# Substitutions in a Nanobody against a Cyanobacterial ASCH Domain-Containing Protein

Target, ASCH domain-containing protein from Cyanophyceae (possibly one domain of it): MVASNFKKQFAPLIESGQKQQTIRAPRKNRHAIAGETIQIYTGMRTKACTKLIAPDPLCVASLKIKIDGSEVSIEGVFLNELERQRLAIADGFDSYDKLASFFEPRMPFEGVLIAWGEWGPYWTAF

Starting binder, a nanobody numbered sequentially from its first residue: QVQLQESGGGLVQAGGSLRLSCAASGSTISDIIVGWYRQAPGKQRELVAVIYKDSGVYADSVKGRFTISRDNAKNTVYLQMDSLRPEDTAVYYCNAFEFGPKPKDYWGQGTQVTVSS

Predicted structure:
């Protein structure tokens, strides 16, 4: 069972089910893997801490992701322009340019795409 | 379920213009990715342009010549194609990608664009 904190700007998208993924850097405590539940919060470590999804959803994917400028790969497969745009919007950004700007200070970025709910092969972009 | 109907294709001379329309029904397009792909004979289907909210993304081959836009009141997406070239000849398909609890792609049946030299 793994808890994940989200910025308040993503809370409505997570609550509606439009956002069912997150991109995280590697950490000492591992990220969720498929079959585990994910506890999803906003405002962790504050009095405003709020759980965004109940019951806790199942993680359905935990995939290696690399982001460097206009290049994105998931498990070693490079995304085309449409797939990058879909990735960004699924992650809660208005465009890939916005996602890329968010990650720019940490490029080249290597991390994990973590997904829950009905995310997965149903998304033809991957 | 989303249903998509393309229109506006036809025959045009090189250097000419066409506007394609993609009318959607069964869902509101304001919150989904809508776009255009094309497929020439013997080639794979390729991205032309997509729009989400007010942000458009274009294939390099059409940047500066094509403009994607939407009219939310008419639930319709447009592709304005200017400075058309013979290599733009293809069947153009509208695509809608619906996010949410059950993500899904929807495709139109396509509209033919033929650019004569």
């Amino acid at each position: 069972m793994v808890a994940s904190n989200f910025k308040k700007q993503f809370a409505p998208l997570i609550e509606s089910g439009q956002k069912q993924q997150t991109i995280r850097a590697p950490r000492k405590n591992r990220h969720a893997i498929a079959g585990e539940t994910i506890q999803i919060y906003t405002g962790m470590r504050t009095k405003a801490c709020t759980k965004l999804i109940a019951p806790d959803p199942l993680c359905v994917a935990s995939l290696k992701i690399k982001i460097d400028g206009s290049e994105v790969s998931i498990e070693g497969v490079f995304l085309n322009e449409l797939e990058r745009q879909r990735l960004a919007i699924a992650d809660g950004f208005d465009s890939y340019d916005k996602l890329a700007s968010f990650f720019e200070p940490r490029m080249p970025f290597e991390g994990v795409l973590i997904a829950w709910g009905e995310w997965g092969p149903y998304w033809t972009a991957f | 379920q989303v249903q998509l109907q393309e229109s506006g294709g036809g025959l045009v001379q090189a250097g000419g213009s066409l506007r394609l329309s993609c009318a959607a029904s069964g869902s509101t397009i304001s919150d989904i990715i809508v776009g255009w792909y094309r497929q020439a004979p013997g080639k794979q289907r390729e991205l032309v342009a997509v729009i989400y909210k007010d942000s458009g993304v274009y294939a390099d081959s059409v940047k500066g010549r094509f403009t994607i836009s939407r009219d939310n009141a008419k639930n319709t997406v447009y592709l304005q194609m200017d400075s058309l070239r013979p290599e733009d000849t293809a069947v153009y398909y509208c695509n809608a990608f619906e996010f949410g609890p059950k993500p899904k792609d929807y495709w139109g049946q396509g509209t033919q664009v033929t650019v004569s030299s």

Every structure and every outcome below was computed by a structure prediction model, whose own scoring of the interface stood in for binding; nothing was measured.

## p.Pro101Trp

The first variant replaced Pro101, in the third complementarity-determining loop (CDR3) of the binder, with tryptophan. The starting design could not be placed on the target with any confidence, so no dependable contacts can be listed for the proline.

p.Pro101Trp, predicted call: no difference. The starting design therefore remained the template.

In the variant's model, Trp101 lay against the target's Ser16, Gly17 and Ile53. A large aromatic side chain can cover more surface than proline, yet these contacts came with no predicted gain, and without a reliable starting pose the contacts do not explain why.

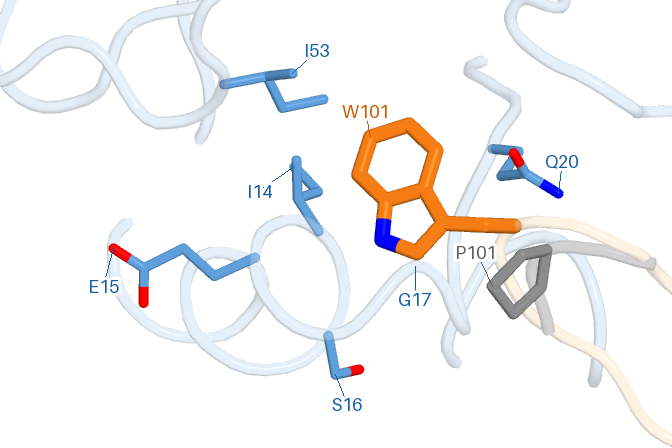
Close-up of p.Pro101Trp, with the old side chain in gray, the new one in orange and target residues, including Ser16, Gly17 and Ile53, in blue. These views use one predicted model apiece and draw its polar contacts as dashes; the text goes by what most predictions agree on, which may be fewer bonds.

## p.Val57Ala

Residue 57 sits in CDR2. This variant shortened its valine to alanine, again from a template whose pose was too uncertain to show what the valine touched.

If p.Val57Ala went ahead, the prediction ran, the running best would be outperformed by a wide margin as a binder of the target. The substitution was carried forward, and the template now had Ala57.

Ala57 rested against the target's Glu81 and Gln85, on a helix. The likely benefit is one of size, since a smaller side chain may let CDR2 sit closer to that helix, though the missing earlier pose prevents a direct comparison.

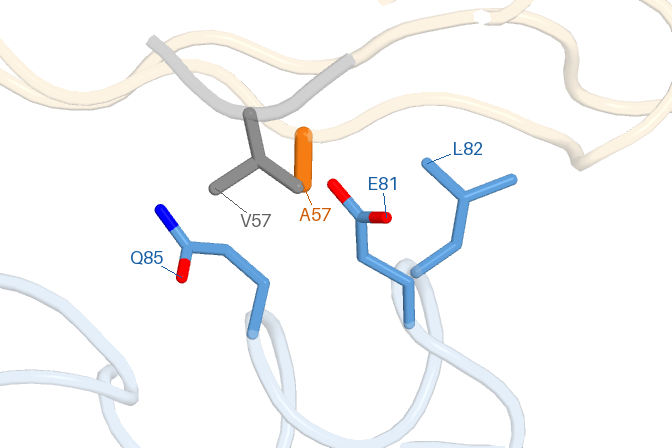
Close-up of p.Val57Ala beside the target's Glu81, Leu82 and Gln85.

## p.Gly100His

Gly100 is in CDR3, next to Pro101. In the new template it made only light contact with the target's Ser16, Gly17, Gln18 and Gln20. The variant placed histidine there.

In our computational screen, p.Gly100His was predicted to weaken binding, and by a large amount. The template kept its glycine.

The model no longer gave a trustworthy placement of the binder, so no new contacts can be described. A plausible reason is bulk: glycine has no side chain, and histidine adds a ring where the loop already runs close to the target.

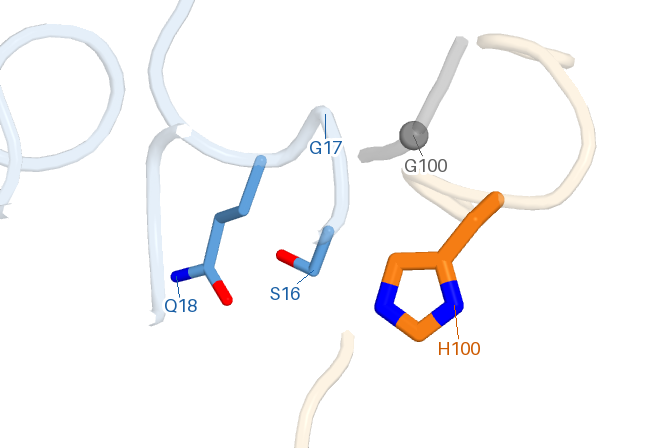
Close-up of p.Gly100His near the target's Ser16, Gly17 and Gln18.

## p.Phe99Gln

One residue earlier in CDR3, the template's Phe99 lay against three target residues: Gln18, Ile89 and Tyr122. The variant exchanged this aromatic ring for the polar side chain of glutamine.

p.Phe99Gln in CDR3 of the binder was predicted to weaken binding to the target. It was set aside.

Gln99 kept the contact with Gln18 but lost those with Ile89 and Tyr122. The loss is consistent with polarity, because an amide is a poorer partner than an aromatic ring for a nonpolar isoleucine and a tyrosine ring.

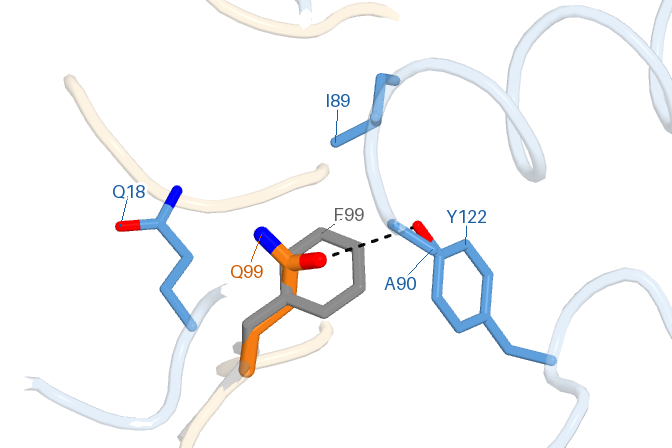
Close-up of p.Phe99Gln with the target's Gln18, Ile89 and Tyr122.

## p.Gly100Ser

This variant returned to Gly100, still grazing the target's Ser16, Gly17, Gln18 and Gln20, and introduced serine, a much smaller addition than histidine.

With p.Gly100Ser, the binder was expected to bind far less tightly. Gly100 stayed in the template.

The side chain of Ser100 formed a hydrogen bond to the backbone of the target's Ser16, yet this new bond did not offset the predicted loss. Together with the histidine result, it suggests that position 100 has little room for any side chain.

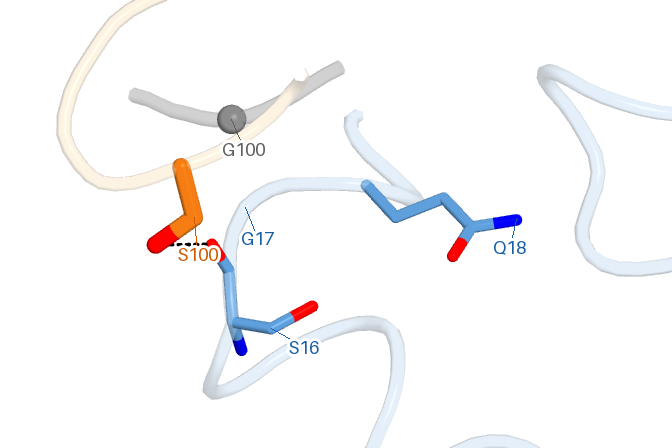
Close-up of p.Gly100Ser near the target's Ser16, Gly17 and Gln18.

## p.Gly56Leu

Gly56 lies in CDR2, beside Ala57, and touched the target's Glu81 and Gln85 only lightly. The variant gave it the nonpolar side chain of leucine.

The predicted effect of p.Gly56Leu on binding, judged against the running best, was a large reduction. The template was unchanged.

Leu56 gained nothing of its own, making the same light contacts with Glu81 and Gln85. Elsewhere, the binder's Ser55 picked up a side-chain hydrogen bond to the backbone of the target's Asp94, while the binder's Lys63 lost its contact with Glu81. Leucine probably suits this spot poorly because its neighbors on the target are charged or polar, although the contacts alone do not account for so large a drop.

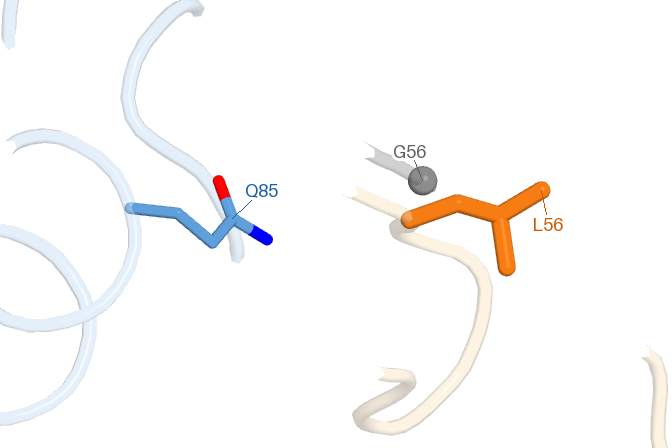
Close-up of p.Gly56Leu beside the target's Gln85.

## p.Phe99Pro

Phe99 came up again, with the same three target partners, Gln18, Ile89 and Tyr122. This time the replacement was proline, which is nonpolar but has no aromatic ring.

p.Phe99Pro, predicted call: much worse. Phe99 was retained.

Pro99 touched only Gln18, just as glutamine had. Loss of the aromatic surface over Ile89 and Tyr122 fits both variants, but the remaining contacts do not show why proline fared worse than glutamine.

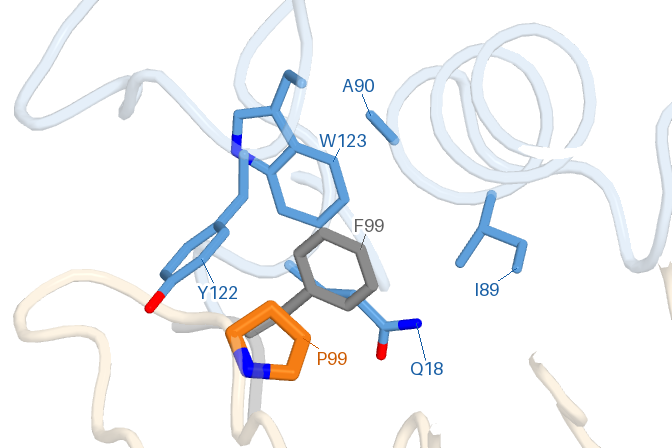
Close-up of p.Phe99Pro with the target's Gln18, Ile89 and Tyr122.

## p.Pro101Trp, on the Ala57 template

The first substitution was repeated, now in a binder carrying Ala57. Here the contacts of Pro101 could be seen: it made slight contact with the target's Ser16, Gly17, Gln20 and Glu118.

If p.Pro101Trp went ahead, the variant was predicted to be the better binder of the target. It became the template, with Ala57 and Trp101 together.

The side chain of Trp101 made a hydrogen bond to the backbone of the target's Glu15 and lay against Ser16, Gly17, Gln20 and Ile53. Its broad aromatic surface, with a polar group able to hydrogen-bond, likely explains the gain. The same change had made no predicted difference beside Val57, so its value appears to depend on the rest of the binder.

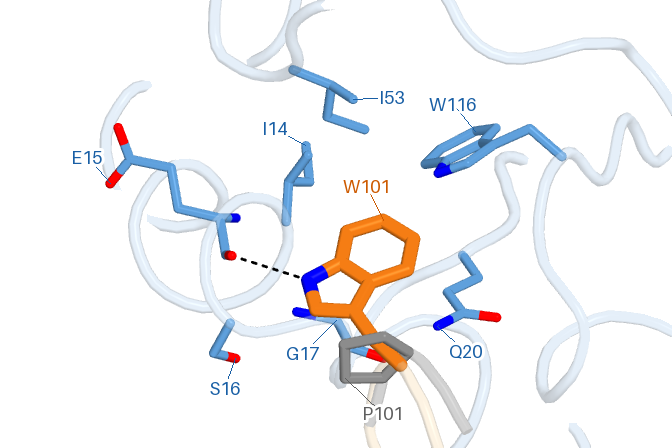
Close-up of p.Pro101Trp in the Ala57 binder, with the target's Glu15, Ser16, Gly17, Gln20 and Ile53.

## p.Val50Gly

Val50, at the start of CDR2, rested against the target's Leu82. The variant removed its side chain altogether by substituting glycine.

In our computational screen, p.Val50Gly was predicted to weaken binding substantially. The template kept Val50.

No dependable pose remained from which to read new contacts. The simplest inference is that a nonpolar contact with Leu82 was lost and nothing took its place.

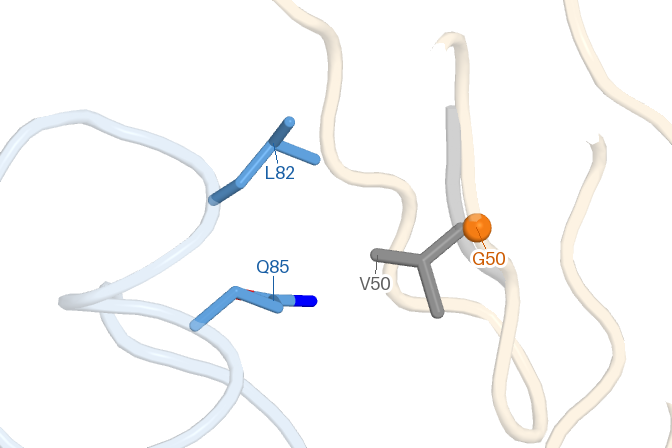
Close-up of p.Val50Gly, with the variant laid onto the earlier design's pose beside the target's Leu82 and Gln85.

## p.Val50Ile

At the same position, with Val50 still against the target's Leu82, this variant enlarged the side chain slightly, to isoleucine.

p.Val50Ile in CDR2 of the binder was predicted to strengthen binding to the target. The template now carried Ile50, Ala57 and Trp101.

Ile50 lay against Gln85 instead of Leu82. The added nonpolar bulk may fill the space beside the helix better, which also agrees with the poor result for glycine, though the change of partner leaves some doubt.

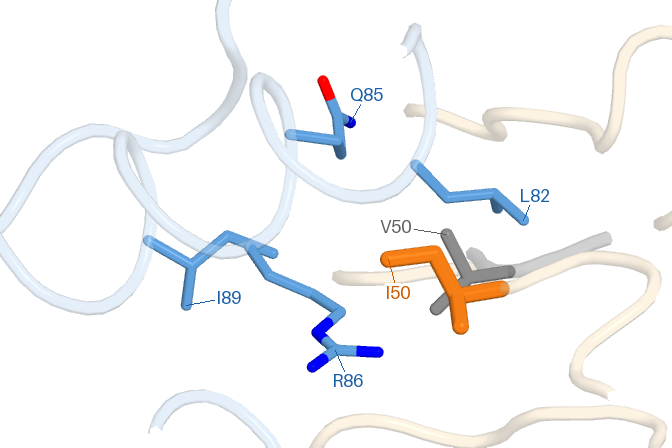
Close-up of p.Val50Ile beside the target's Leu82, Gln85, Arg86 and Ile89.

## p.Ile32Phe

Ile32 is in CDR1 and had no lasting contact with the target. The variant replaced it with the larger, aromatic phenylalanine.

With p.Ile32Phe, the binder was expected to bind just as tightly. The substitution was not carried forward.

Phe32 found no steady partner on the target either, which probably explains the neutral result. Two contacts elsewhere did disappear, between the binder's Phe97 and the target's Tyr122 and between the binder's Trp101 and the target's Trp116, without a predicted penalty.

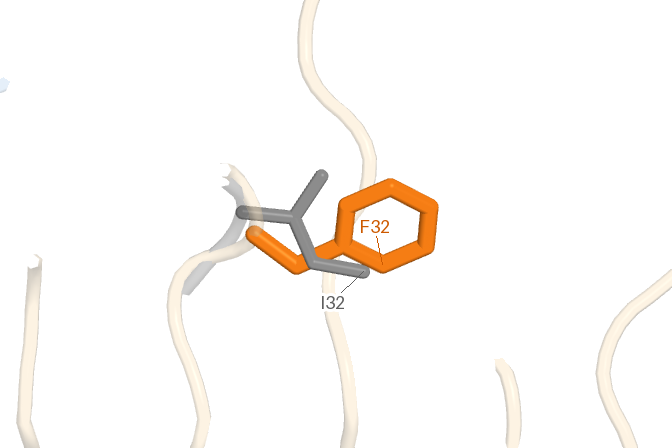
Close-up of p.Ile32Phe, where no target residue is close enough to be drawn.

## p.Phe99Ala

In the current template, Phe99 touched only the target's Gln18; its earlier contacts with Ile89 and Tyr122 were absent. The variant cut the side chain back to alanine.

The predicted effect of p.Phe99Ala on binding, judged against the running best, was neutral. Phe99 stayed.

Ala99 still touched Gln18, while the binder's Pro103 lost its contact with the target's Glu118. With little of the ring in use, there was presumably little to lose. Glutamine and proline had been tried when Phe99 had more partners, so the three results need not conflict.

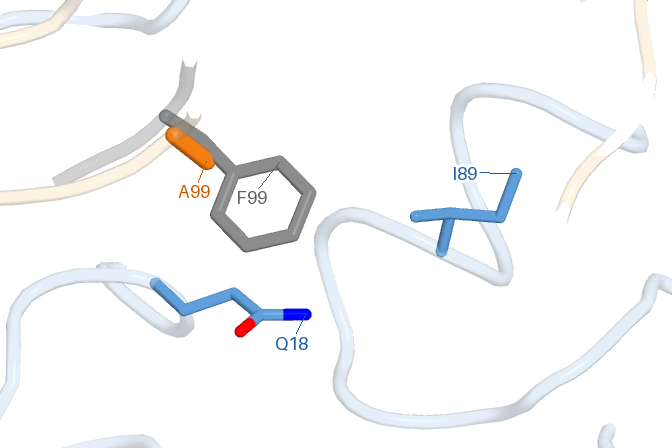
Close-up of p.Phe99Ala with the target's Gln18 and Ile89.

## p.Ile50His

Ile50, lying against the target's Gln85, was next replaced by histidine, which is polar as well as aromatic.

p.Ile50His, predicted call: no difference. Ile50 was kept in the template.

The side chain of His50 formed a hydrogen bond to the backbone of the target's Leu82 and lay against Leu82, Gln85 and Arg86. Nearby, the binder's Ala57 gained contact with Leu82, and Ser55 bonded to Gln85 through its backbone rather than its side chain. Histidine's polar contacts may simply have compensated for the nonpolar surface of isoleucine.

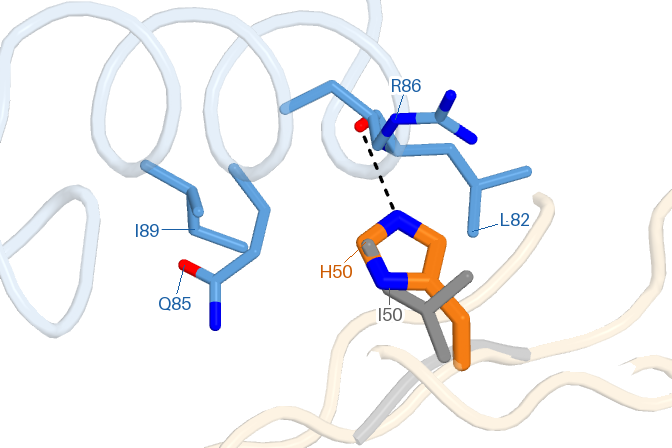
Close-up of p.Ile50His beside the target's Leu82, Gln85 and Arg86.

## p.Tyr52Arg

Tyr52, in CDR2, was hydrogen-bonded to the target's Gln18 and lay against Ile89 and Asp94. The variant introduced arginine, a long, positively charged side chain.

If p.Tyr52Arg went ahead, the running best was predicted to outperform it as a binder of the target. Tyr52 remained.

Arg52 formed a salt bridge with Asp94 and kept its contact with Ile89, but the bond to Gln18 was gone. The binder's Ile50 gained contact with Leu82 and its Phe99 with Ile89, whereas Trp101 lost Trp116 and Pro103 lost Glu118. The new charge pairing apparently did not replace what the tyrosine had supplied.

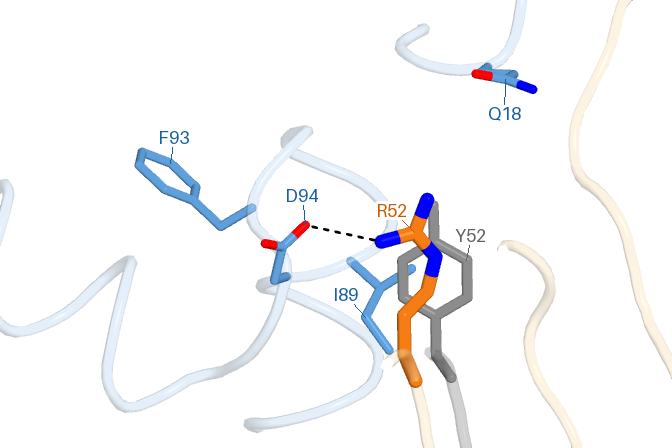
Close-up of p.Tyr52Arg with the target's Gln18, Ile89 and Asp94.

## p.Trp101Tyr

Trp101 now had a side-chain hydrogen bond to the backbone of the target's Glu15 and lay against Ser16, Gly17, Gln20, Ile53 and Trp116. The variant substituted tyrosine, a smaller aromatic residue.

In our computational screen, p.Trp101Tyr was predicted to leave binding unchanged. The template kept tryptophan.

The side chain of Tyr101 hydrogen-bonded to the backbone of Ile14 instead and still touched Ser16, Gly17 and Gln20, but not Ile53 or Trp116. Tyrosine shares tryptophan's combination of an aromatic ring and a polar group, which may be why it served equally well in the prediction.

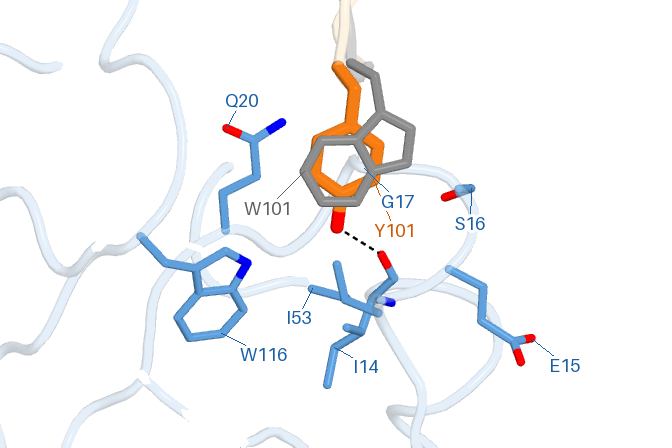
Close-up of p.Trp101Tyr with the target's Ile14, Glu15, Ser16, Gly17 and Gln20.

## p.Tyr52Asn

Tyr52, still bonded to the target's Gln18 and resting on Ile89 and Asp94, was replaced here by asparagine, which is polar, uncharged and much smaller.

p.Tyr52Asn in CDR2 of the binder was predicted to weaken binding to the target. The tyrosine was retained.

The side chain of Asn52 made a hydrogen bond to the backbone of Asp94 and kept contact with Ile89, and the binder's Phe99 gained Ile89 and Tyr122. As with arginine, the bond to Gln18 and the aromatic ring were both lost, a likely shared reason for the two declines.

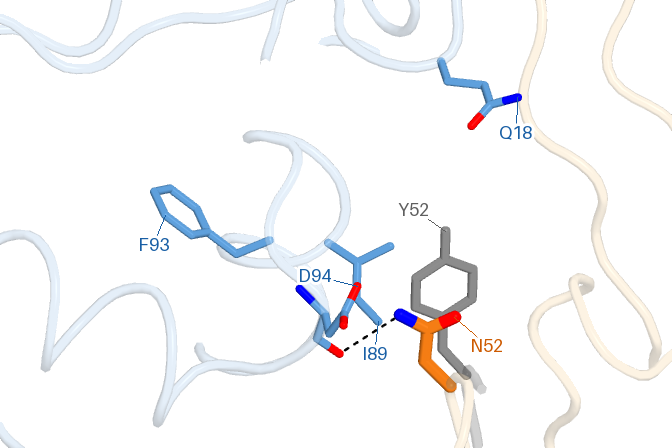
Close-up of p.Tyr52Asn with the target's Gln18, Ile89 and Asp94.

## p.Asp105Thr

Asp105, near the end of CDR3, had no lasting contact with the target. The variant exchanged its negative charge for the neutral, polar side chain of threonine.

With p.Asp105Thr, the binder was expected to bind just as tightly, so the template did not change.

Thr105 made no steady contact either, although the binder's Phe99 gained one with the target's Ile89. A position away from the target would be expected to tolerate such a change.

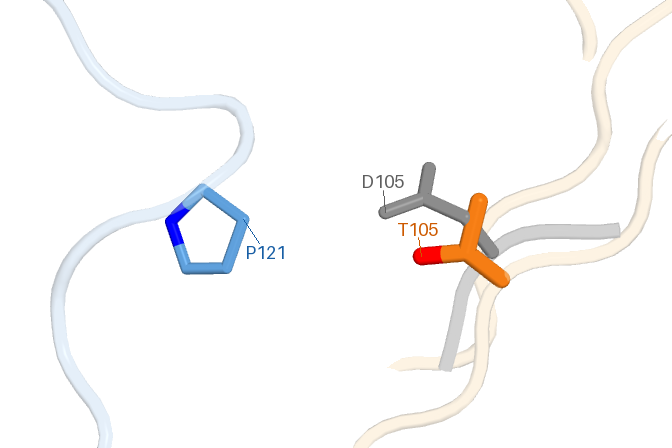
Close-up of p.Asp105Thr near the target's Pro121.

## The final design

The best design overall carried three substitutions, p.Val50Ile, p.Val57Ala and p.Pro101Trp, and was predicted to bind far more strongly than the starting nanobody, in a pose the model held with confidence.

Final binder: QVQLQESGGGLVQAGGSLRLSCAASGSTISDIIVGWYRQAPGKQRELVAIIYKDSGAYADSVKGRFTISRDNAKNTVYLQMDSLRPEDTAVYYCNAFEFGWKPKDYWGQGTQVTVSS

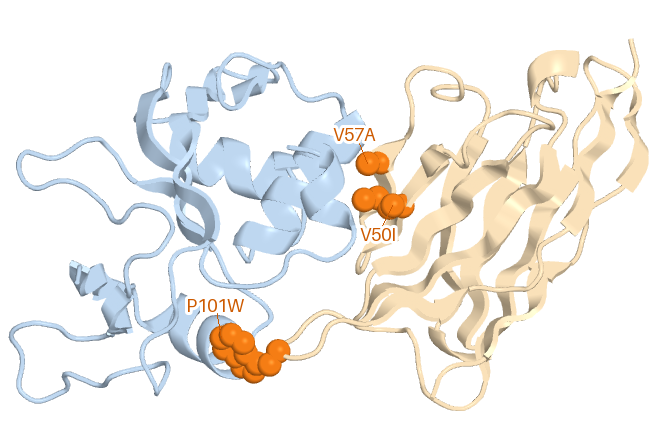
The whole final complex, with the target in pale blue, the binder in pale orange and the side chains that differ from the start shown as orange spheres.

## What this target wants from a binder

The predictions favor a nanobody that lays CDR2 along the target helix containing Glu81, Leu82 and Gln85, and sets CDR3 against the stretch from Glu15 to Gln20.

In CDR2, position 50 needs a side chain: isoleucine was preferred to valine, histidine matched isoleucine, and glycine was strongly disfavored. Position 52 favors tyrosine, which combines an aromatic ring with a hydrogen bond to Gln18; neither a charged nor a small polar replacement made up for it. Position 57 favors small alanine over valine, and position 56 favors glycine over leucine.

In CDR3, position 100 should stay glycine, since both serine and histidine were predicted to be very costly. Position 101 favors a large aromatic side chain with a polar group, either tryptophan or tyrosine, at least once Ala57 is present. Position 99 is less settled: glutamine and proline were unfavorable in an earlier template, while alanine was neutral in a later one that also carried Ile50 and Trp101.

Other contacts in the final model are chemically sensible but were never varied, so their importance is unknown. The binder's Lys53 and Lys63 form salt bridges with the target's Asp94 and Glu81, Ile33 and Leu47 meet Ile89 and Leu82, and Phe97 lies against Trp119 and Tyr122. Keeping them is the cautious choice.

The predictions advise against adding side chains at the two glycines, emptying position 50, or giving up Tyr52 for a new polar contact. They also caution against counting contacts: several variants gained a hydrogen bond or a salt bridge and were still predicted to bind no better, or worse. Positions 32 and 105, which do not touch the target, appear to offer little to gain from the changes tried.